Design review of a minibinder against an N-acetylmuramoyl-L-alanine amidase

The target was an N-acetylmuramoyl-L-alanine amidase from Flavobacteriaceae, or possibly one domain of it. Its site combined a strand near the N-terminus, the loops at either end of that strand, and a largely hydrophobic helical face near the C-terminus.

Target sequence: MAKSLKADLVVSIHCNASTNNSKGIEVYTFNSFSEDSEPNIKKAISLGMEVLGEGNINLKIEGRGMKFANFQVLRETIGYCPAILIEIGFVTNSDESTYFSEGSNVKAIALAILLGINNHLKNKL

Starting binder, 66 residues: MSRSERLAEAIAEFLIKYAEELIEELREEEEEEGEGEEGEEEEEVIIIVTSDSGEEEILIFRLPRR

Predicted complex (target, then binder):
């Protein structure tokens, strides 16, 4: 996959529809600080908190704060720009009444991500 | 299509729809504020939507910066 060198922000979204996951979203950024990565990790934390805030306030999706991991997409981009990975999971996917079966919930998640991105860009100094 | 793939497709579909609406609103605000005609104040956002199978959809948005 060709690496984009012009991105100002990278958001990776991993959609997990398996059962027994916690309801809501989890947000990650890169877990190793260097001179090149530290400024973008700090910005990624701010971005992730905006997304989590939108999910919690407007959508009643449980959030747990920022997490940190060595995902390849983060490792390869964090030196260039802020990067986050969002895990989207659902608690009871074995039940037809699950979050996934209601299109409004999927719409709400997409909106929370976009609002979080927009809020982050508006607050950039 | 798997459930993960259907979720990924739905997320991407709504991201595209809402991003288009957001960008249009931001451009309308820019016009009212005296037009950022040069476009040097755009932010490029790459969103990658991935299912459990590893199938990816890459979305690229250019958002006006306020």

All structures and binding effects here were computed rather than measured, and may be mistaken.

In the starting model, the binder's first strand paired with the target's through backbone hydrogen bonds running from target D8 to C15. The binder's helix lay across target C15 and along the helical face from V106 to N118. Each round mutated the baseline, meaning the best design up to that point.

Round 1. With I46L, in the binder's first strand, predicted binding stayed about level. Leucine kept isoleucine's contact with target A7 and its backbone hydrogen bonds to L9 and V11, while also reaching target L5 and V10. The broader packing brought no evident benefit, and the baseline stood.

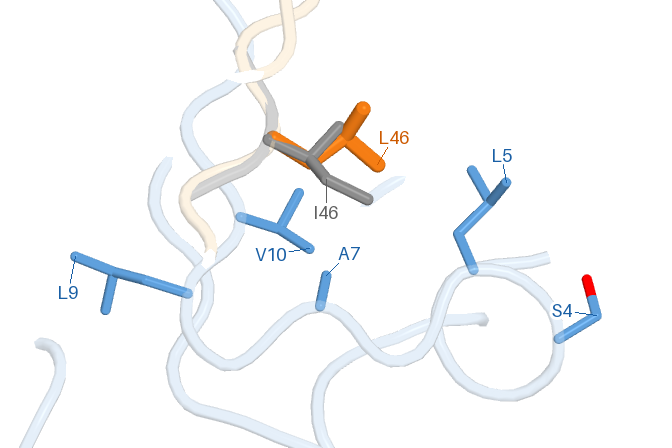
Binder I46L beside target S4, L5, A7, L9 and V10, with the old side chain gray, the new one orange and target residues blue. Dashes in these pictures mark polar contacts in a single prediction; the text counts only contacts that most of the models share.

Round 2. The mutant carried A8L and A19T, both in the helix; its modelled binding was greatly diminished. Binder A8 had rested against target C15, and leucine extended to I13 and H14 as well, while threonine at 19 only grazed target L114, where alanine had packed. Among other shifts, binder T50 lost its backbone hydrogen bond to target C15, and binder I11 and L15 lost target V106 and L114, respectively. Bulk at 8 may have wedged the interface apart, or a hydroxyl at 19 may have suited its nonpolar partner poorly. Neither mutation was kept.

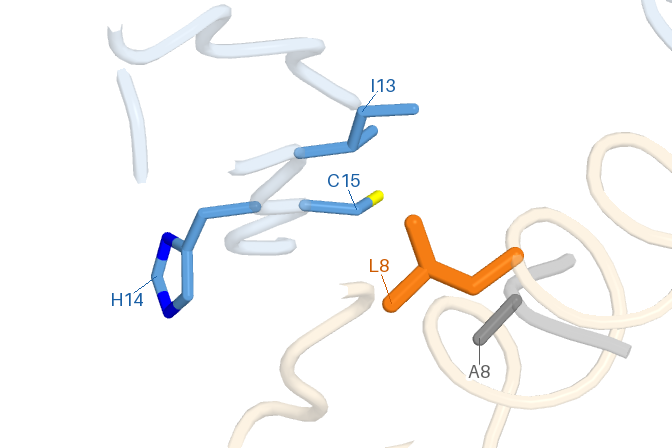
Binder A8L with target I13, H14 and C15.

Round 3. Given L26N, farther along the helix, binding was expected to be essentially unaltered. Leucine had only brushed target N118, and asparagine made no persistent contact with the target. The position appeared to lie at the fringe of the interface, and the baseline remained.

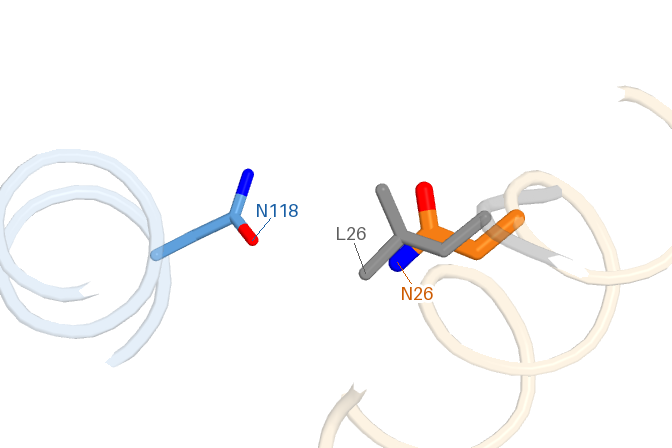
Binder L26N near target N118.

Round 4. Carrying I46V and L63F, one in each strand, the design was predicted to bind more strongly than the baseline. Valine preserved the backbone pairing and the contact with target A7, and added target L5. At 63, leucine had met target L121, whereas phenylalanine spanned I117 and L121. The broad ring plausibly covered this hydrophobic stretch of helix better, and valine generally suits strands, but neither mutation was tested alone. Both entered the new baseline.

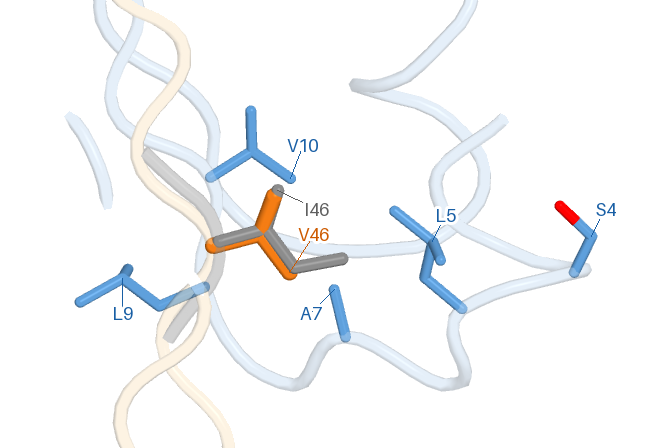
Binder I46V among target S4, L5, A7, L9 and V10.

Round 5. The E44L variant, built from that baseline, was computed to be neither stronger nor weaker. Like glutamate, leucine at this first-strand position lay against target A7 and hydrogen bonded through its backbone to target D8 and L9. Those bonds needed no carboxylate, which probably explained the tolerance. The baseline kept E44.

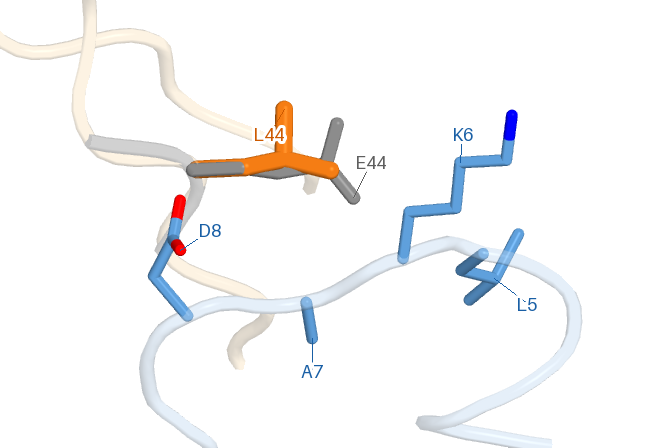
Binder E44L alongside target L5, K6, A7 and D8.

Round 6. Compared with the baseline, the binder carrying the helix mutations I11F and Y18I showed a predicted loss of affinity. Binder I11 had sat among target I13, I88, V106 and I109, and phenylalanine added C15, A110 and I113. At 18, tyrosine's contact with target K107 gave way to isoleucine packing against A110, L111 and L114. The ring at 11 may have crowded an already occupied pocket, although this round could not separate the two effects. Both mutations were dropped.

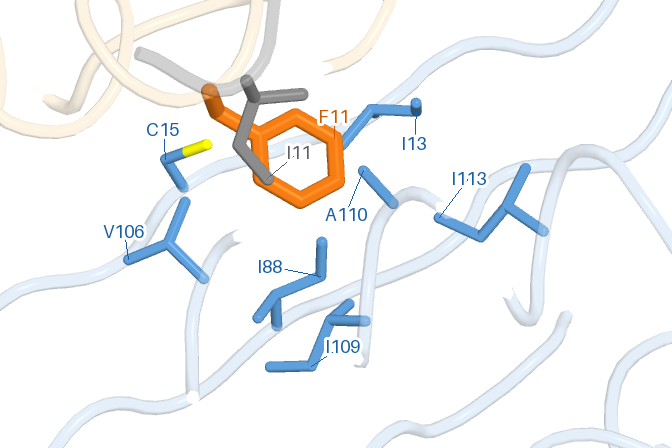
Binder I11F amid target I13, C15, I88, V106, I109, A110 and I113.

Round 7. With L22T in the helix and E44S in the first strand, computed binding fell. Threonine scarcely reached target N118, against which leucine had rested. Serine maintained the backbone bonds to target D8 and L9 but gave up the contact with A7. Binder Y18 gained a hydrogen bond to target K107, apparently too little to offset the shortening of one or both side chains. The baseline was retained.

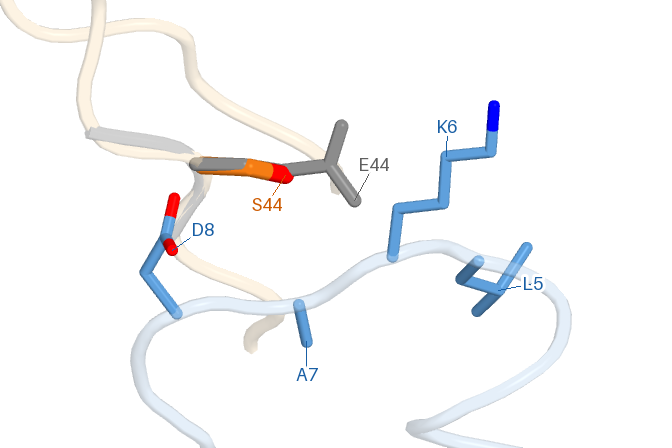
Binder E44S beside target L5, K6, A7 and D8.

Round 8. The mutant combined V45M and I48M in the first strand; its predicted binding was sharply reduced. Binder V45 had nestled against target L9 and I117, and I48 had paired by its backbone with target V11 and I13. The variant could not be placed reliably, so its contacts were unknown. Replacing beta-branched residues with flexible methionines may have destabilized the strand or overfilled the space at 45. Neither was adopted.

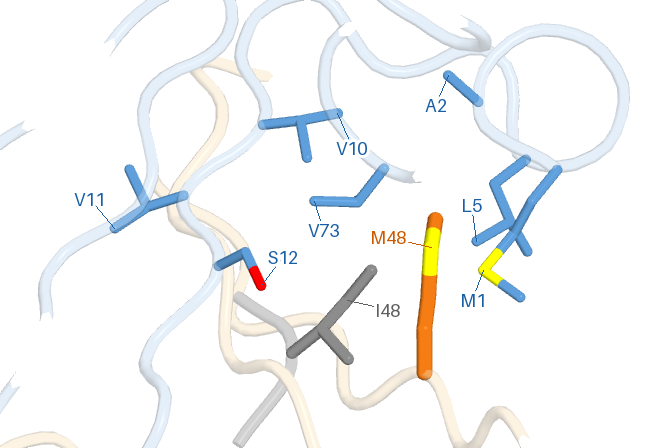
Binder I48M, superimposed on the earlier design's pose, with target residues including M1, V10, V11, S12 and V73.

Round 9. Given L7I in the helix and I47R in the first strand, much weaker binding was expected. Binder L7 had touched target C15, F90 and V106, and binder I47 had lain against target I13. No dependable bound arrangement emerged for the variant. Burying a charged arginine in a nonpolar setting was a likely cost, though the altered branching at 7 could also have contributed. The baseline stood.

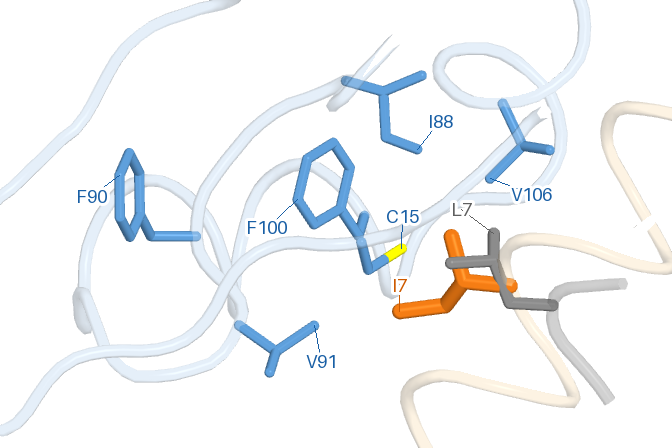
Binder L7I with target C15, I88, F90, V91, F100 and V106.

Round 10. Carrying S4K, at the start of the helix, the design was modelled as a weaker binder than the baseline. Serine had hydrogen bonded to the backbone of target C15; lysine instead leaned on target A17. The hydrogen bond from binder D52 to target H14 also disappeared. A long, flexible lysine seemed a poor substitute for serine's short polar link, and S4 was kept.

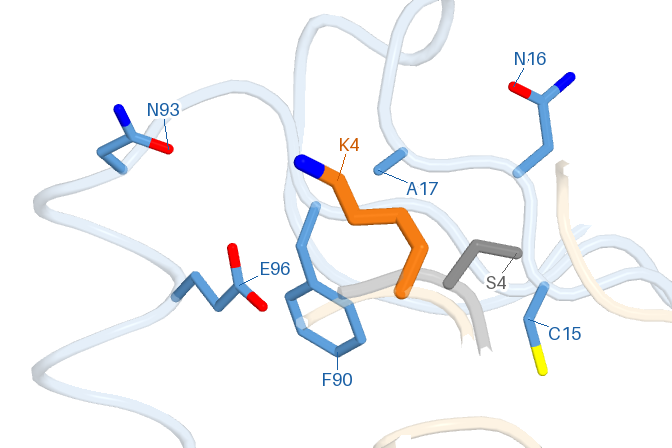
Binder S4K near target C15, N16, A17, F90, N93 and E96.

Round 11. The R66Y variant, altered at the binder's C-terminus, was predicted to bind more weakly than the baseline. Arginine had lain against target K122 and L125, while tyrosine retained only K122. The stiffer aromatic side chain may have been less able to follow the end of the target chain. The mutation was set aside.

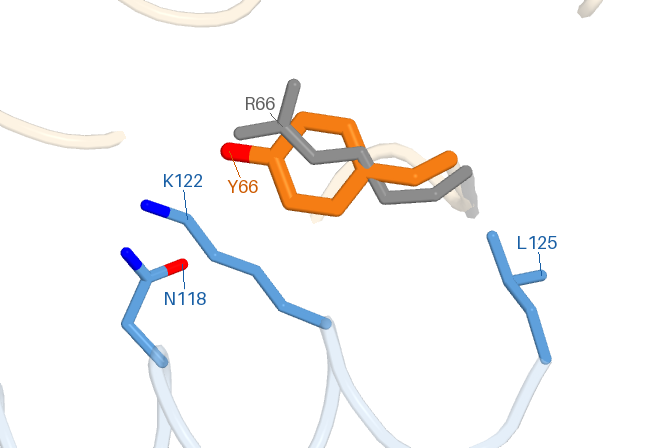
Binder R66Y with target N118, K122 and L125.

Round 12. Relative to the baseline, the binder carrying I47T showed a large loss of computed affinity. Isoleucine had packed against target I13 from the middle of the paired strand, and with threonine the binder's placement became uncertain. Threonine is also beta-branched but smaller and polar, which suggested that the position needed hydrophobic bulk. That reading also fitted the arginine variant in round 9, and I47 stayed.

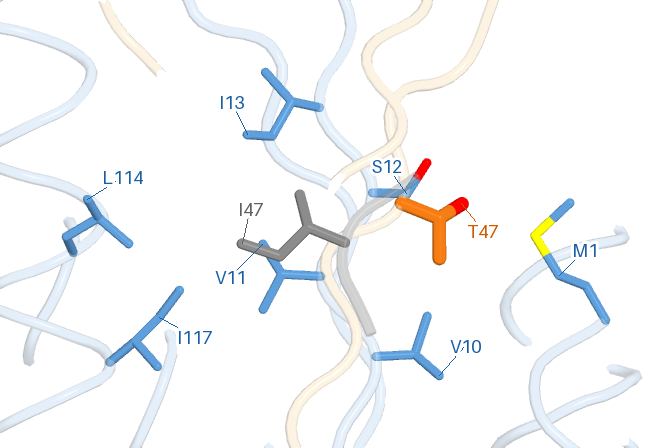
Binder I47T with target residues including V11, I13, L114 and I117.

Round 13. With A10I in the helix and I48W in the first strand, predicted binding dropped. Isoleucine made fuller contact with target V106 than alanine had, and tryptophan added target S12 while preserving the backbone pairing. Nearby, binder T50 gained a hydrogen bond to the backbone of target I13 but stopped packing against H14. Either larger side chain might have disturbed the fit, and neither was carried forward.

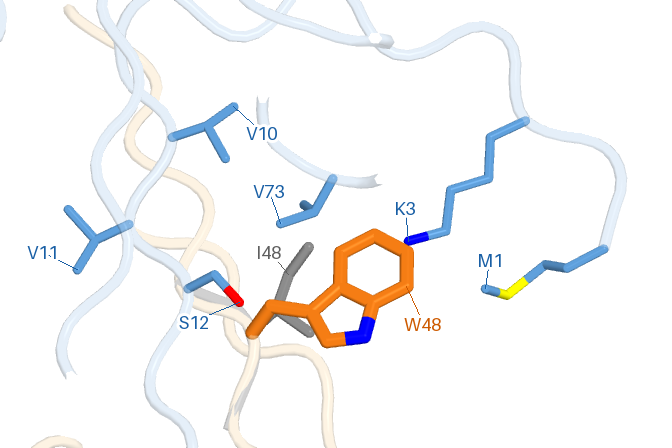
Binder I48W among target M1, K3, V10, V11, S12 and V73.

Round 14. The mutant carried I48L alone; its modelled binding was preserved. Leucine maintained the backbone bonds to target V11 and I13 and picked up contacts with target M1 and S12. Beta-branching thus appeared dispensable at 48, which cast some suspicion on V45M in round 8 without clearing I48M. The baseline did not change.

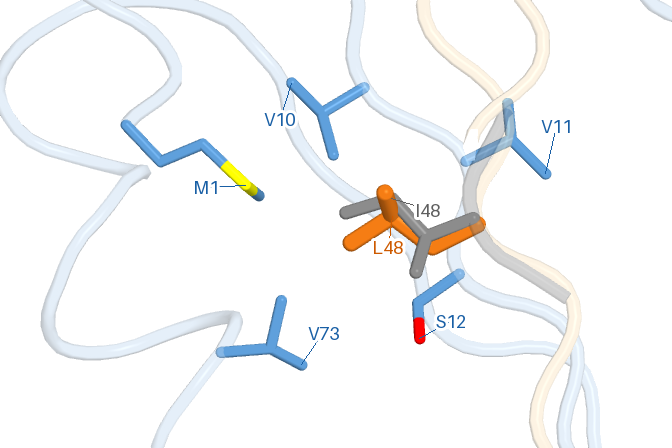
Binder I48L beside target M1, V10, V11, S12 and V73.

Round 15. Given I11F on its own, binding was expected to diminish. As in round 6, the ring retained isoleucine's partners, target I13, I88, V106 and I109, and added C15, A110 and I113. This mutation was therefore unfavorable even without Y18I, perhaps because the added contacts reflected crowding in a pocket better shaped for isoleucine. The baseline kept I11.

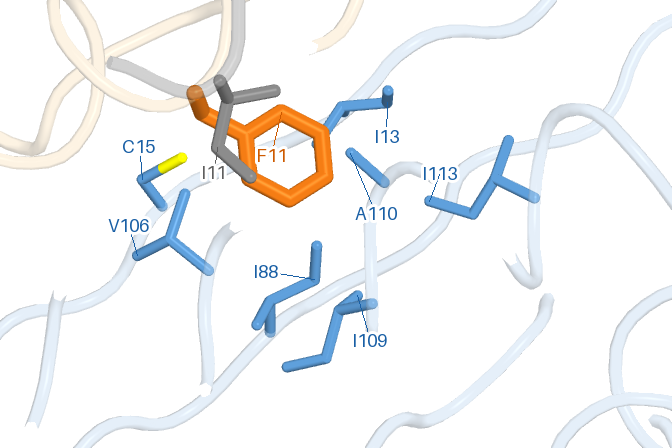
Binder I11F with target I13, C15, I88, V106, I109, A110 and I113.

Round 16. Carrying T50W and F63D, the design was predicted to be a far weaker binder than the baseline. Binder T50 had paired with target I13 and C15 and touched H14, while F63 had covered target I117 and L121. The variant yielded no trustworthy binding geometry. Aspartate would have set a charge against a hydrophobic patch, and tryptophan might have obstructed the end of the strand pairing, but their effects were not separated. Both were discarded.

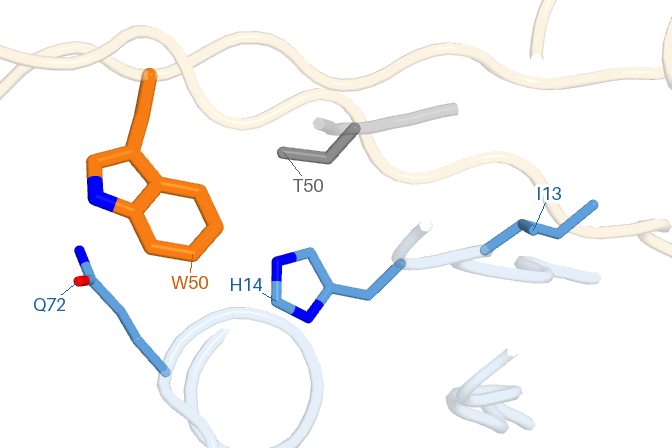
Binder T50W, overlaid on the earlier design's pose, with target I13, H14 and Q72.

Round 17. The E43Q variant, changed at the start of the first strand, was computed to bind about as well as the baseline. Glutamate had formed a salt bridge with target K124 but also sat close to the negatively charged target D8. Glutamine removed both the attraction and the repulsion while still touching target D8 and L121, so the effects may have cancelled. E43 remained.

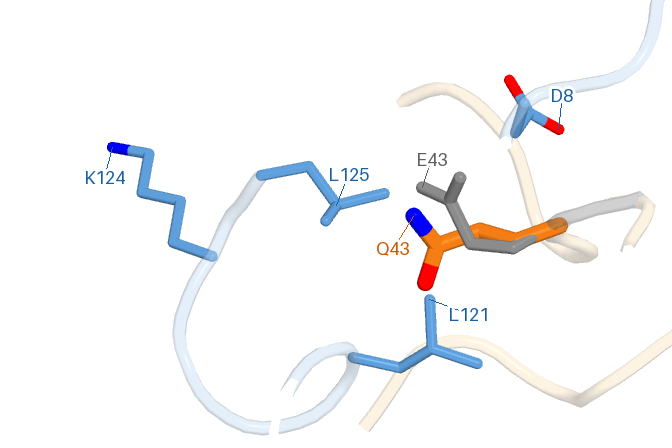
Binder E43Q near target D8, L121, K124 and L125.

Round 18. Compared with the baseline, the binder carrying F14L in its helix showed a predicted gain in affinity. Leucine met target V106 and K107, just as phenylalanine had, and binder D52 lost its hydrogen bond to target H14. The contacts did not explain the gain, though they suggested that this bond, also lost in round 10, was dispensable. F14L joined the baseline.

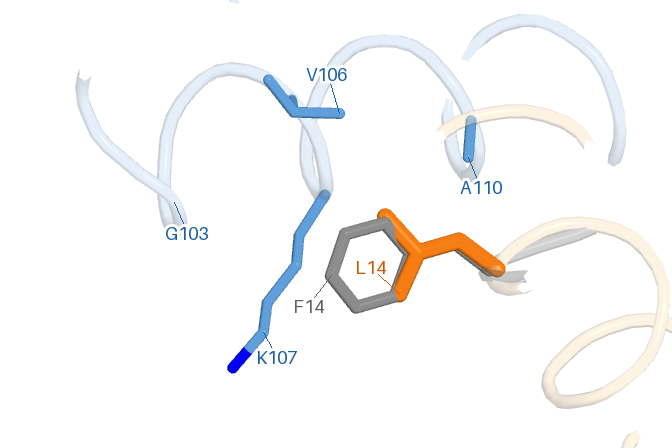
Binder F14L beside target G103, V106, K107 and A110.

The best design overall carried F14L, I46V and L63F. It was predicted to bind far better than the starting design, and its interface was modelled with confidence.

Final binder: MSRSERLAEAIAELLIKYAEELIEELREEEEEEGEGEEGEEEEEVVIIVTSDSGEEEILIFRFPRR

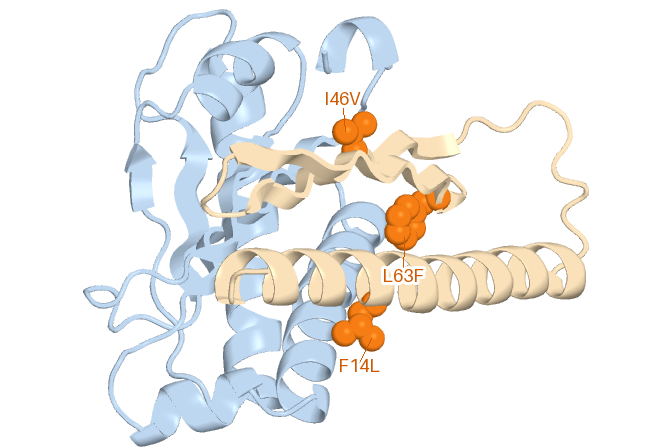
The whole final complex, with the target pale blue, the binder pale orange and side chains that differ from the start as orange spheres.

For this target, the predictions favored a binder strand paired through the backbones of positions 44, 46, 48 and 50, with hydrophobic V45 against target L9 and I117, and I47 against target I13. The need for nonpolar bulk was clearest at 47. Binder positions 44, 46 and 48 each accepted leucine, and 43 could lose its charge. Valine at 46 and phenylalanine at 63, the latter over target I117 and L121, were favored as a pair.

Along the binder's helix, the predictions preferred a short hydrogen-bonding serine to lysine at 4, and aliphatic side chains to phenylalanine at 11 and 14; at the C-terminus they preferred arginine to tyrosine. They argued against polar residues at 47 and, on the less certain evidence of paired mutations, against bulk at 8, 45 or 50, a shorter side chain at 22, and negative charge at 63. Larger side chains that merely touched more of the target were no reliable route to better predicted binding.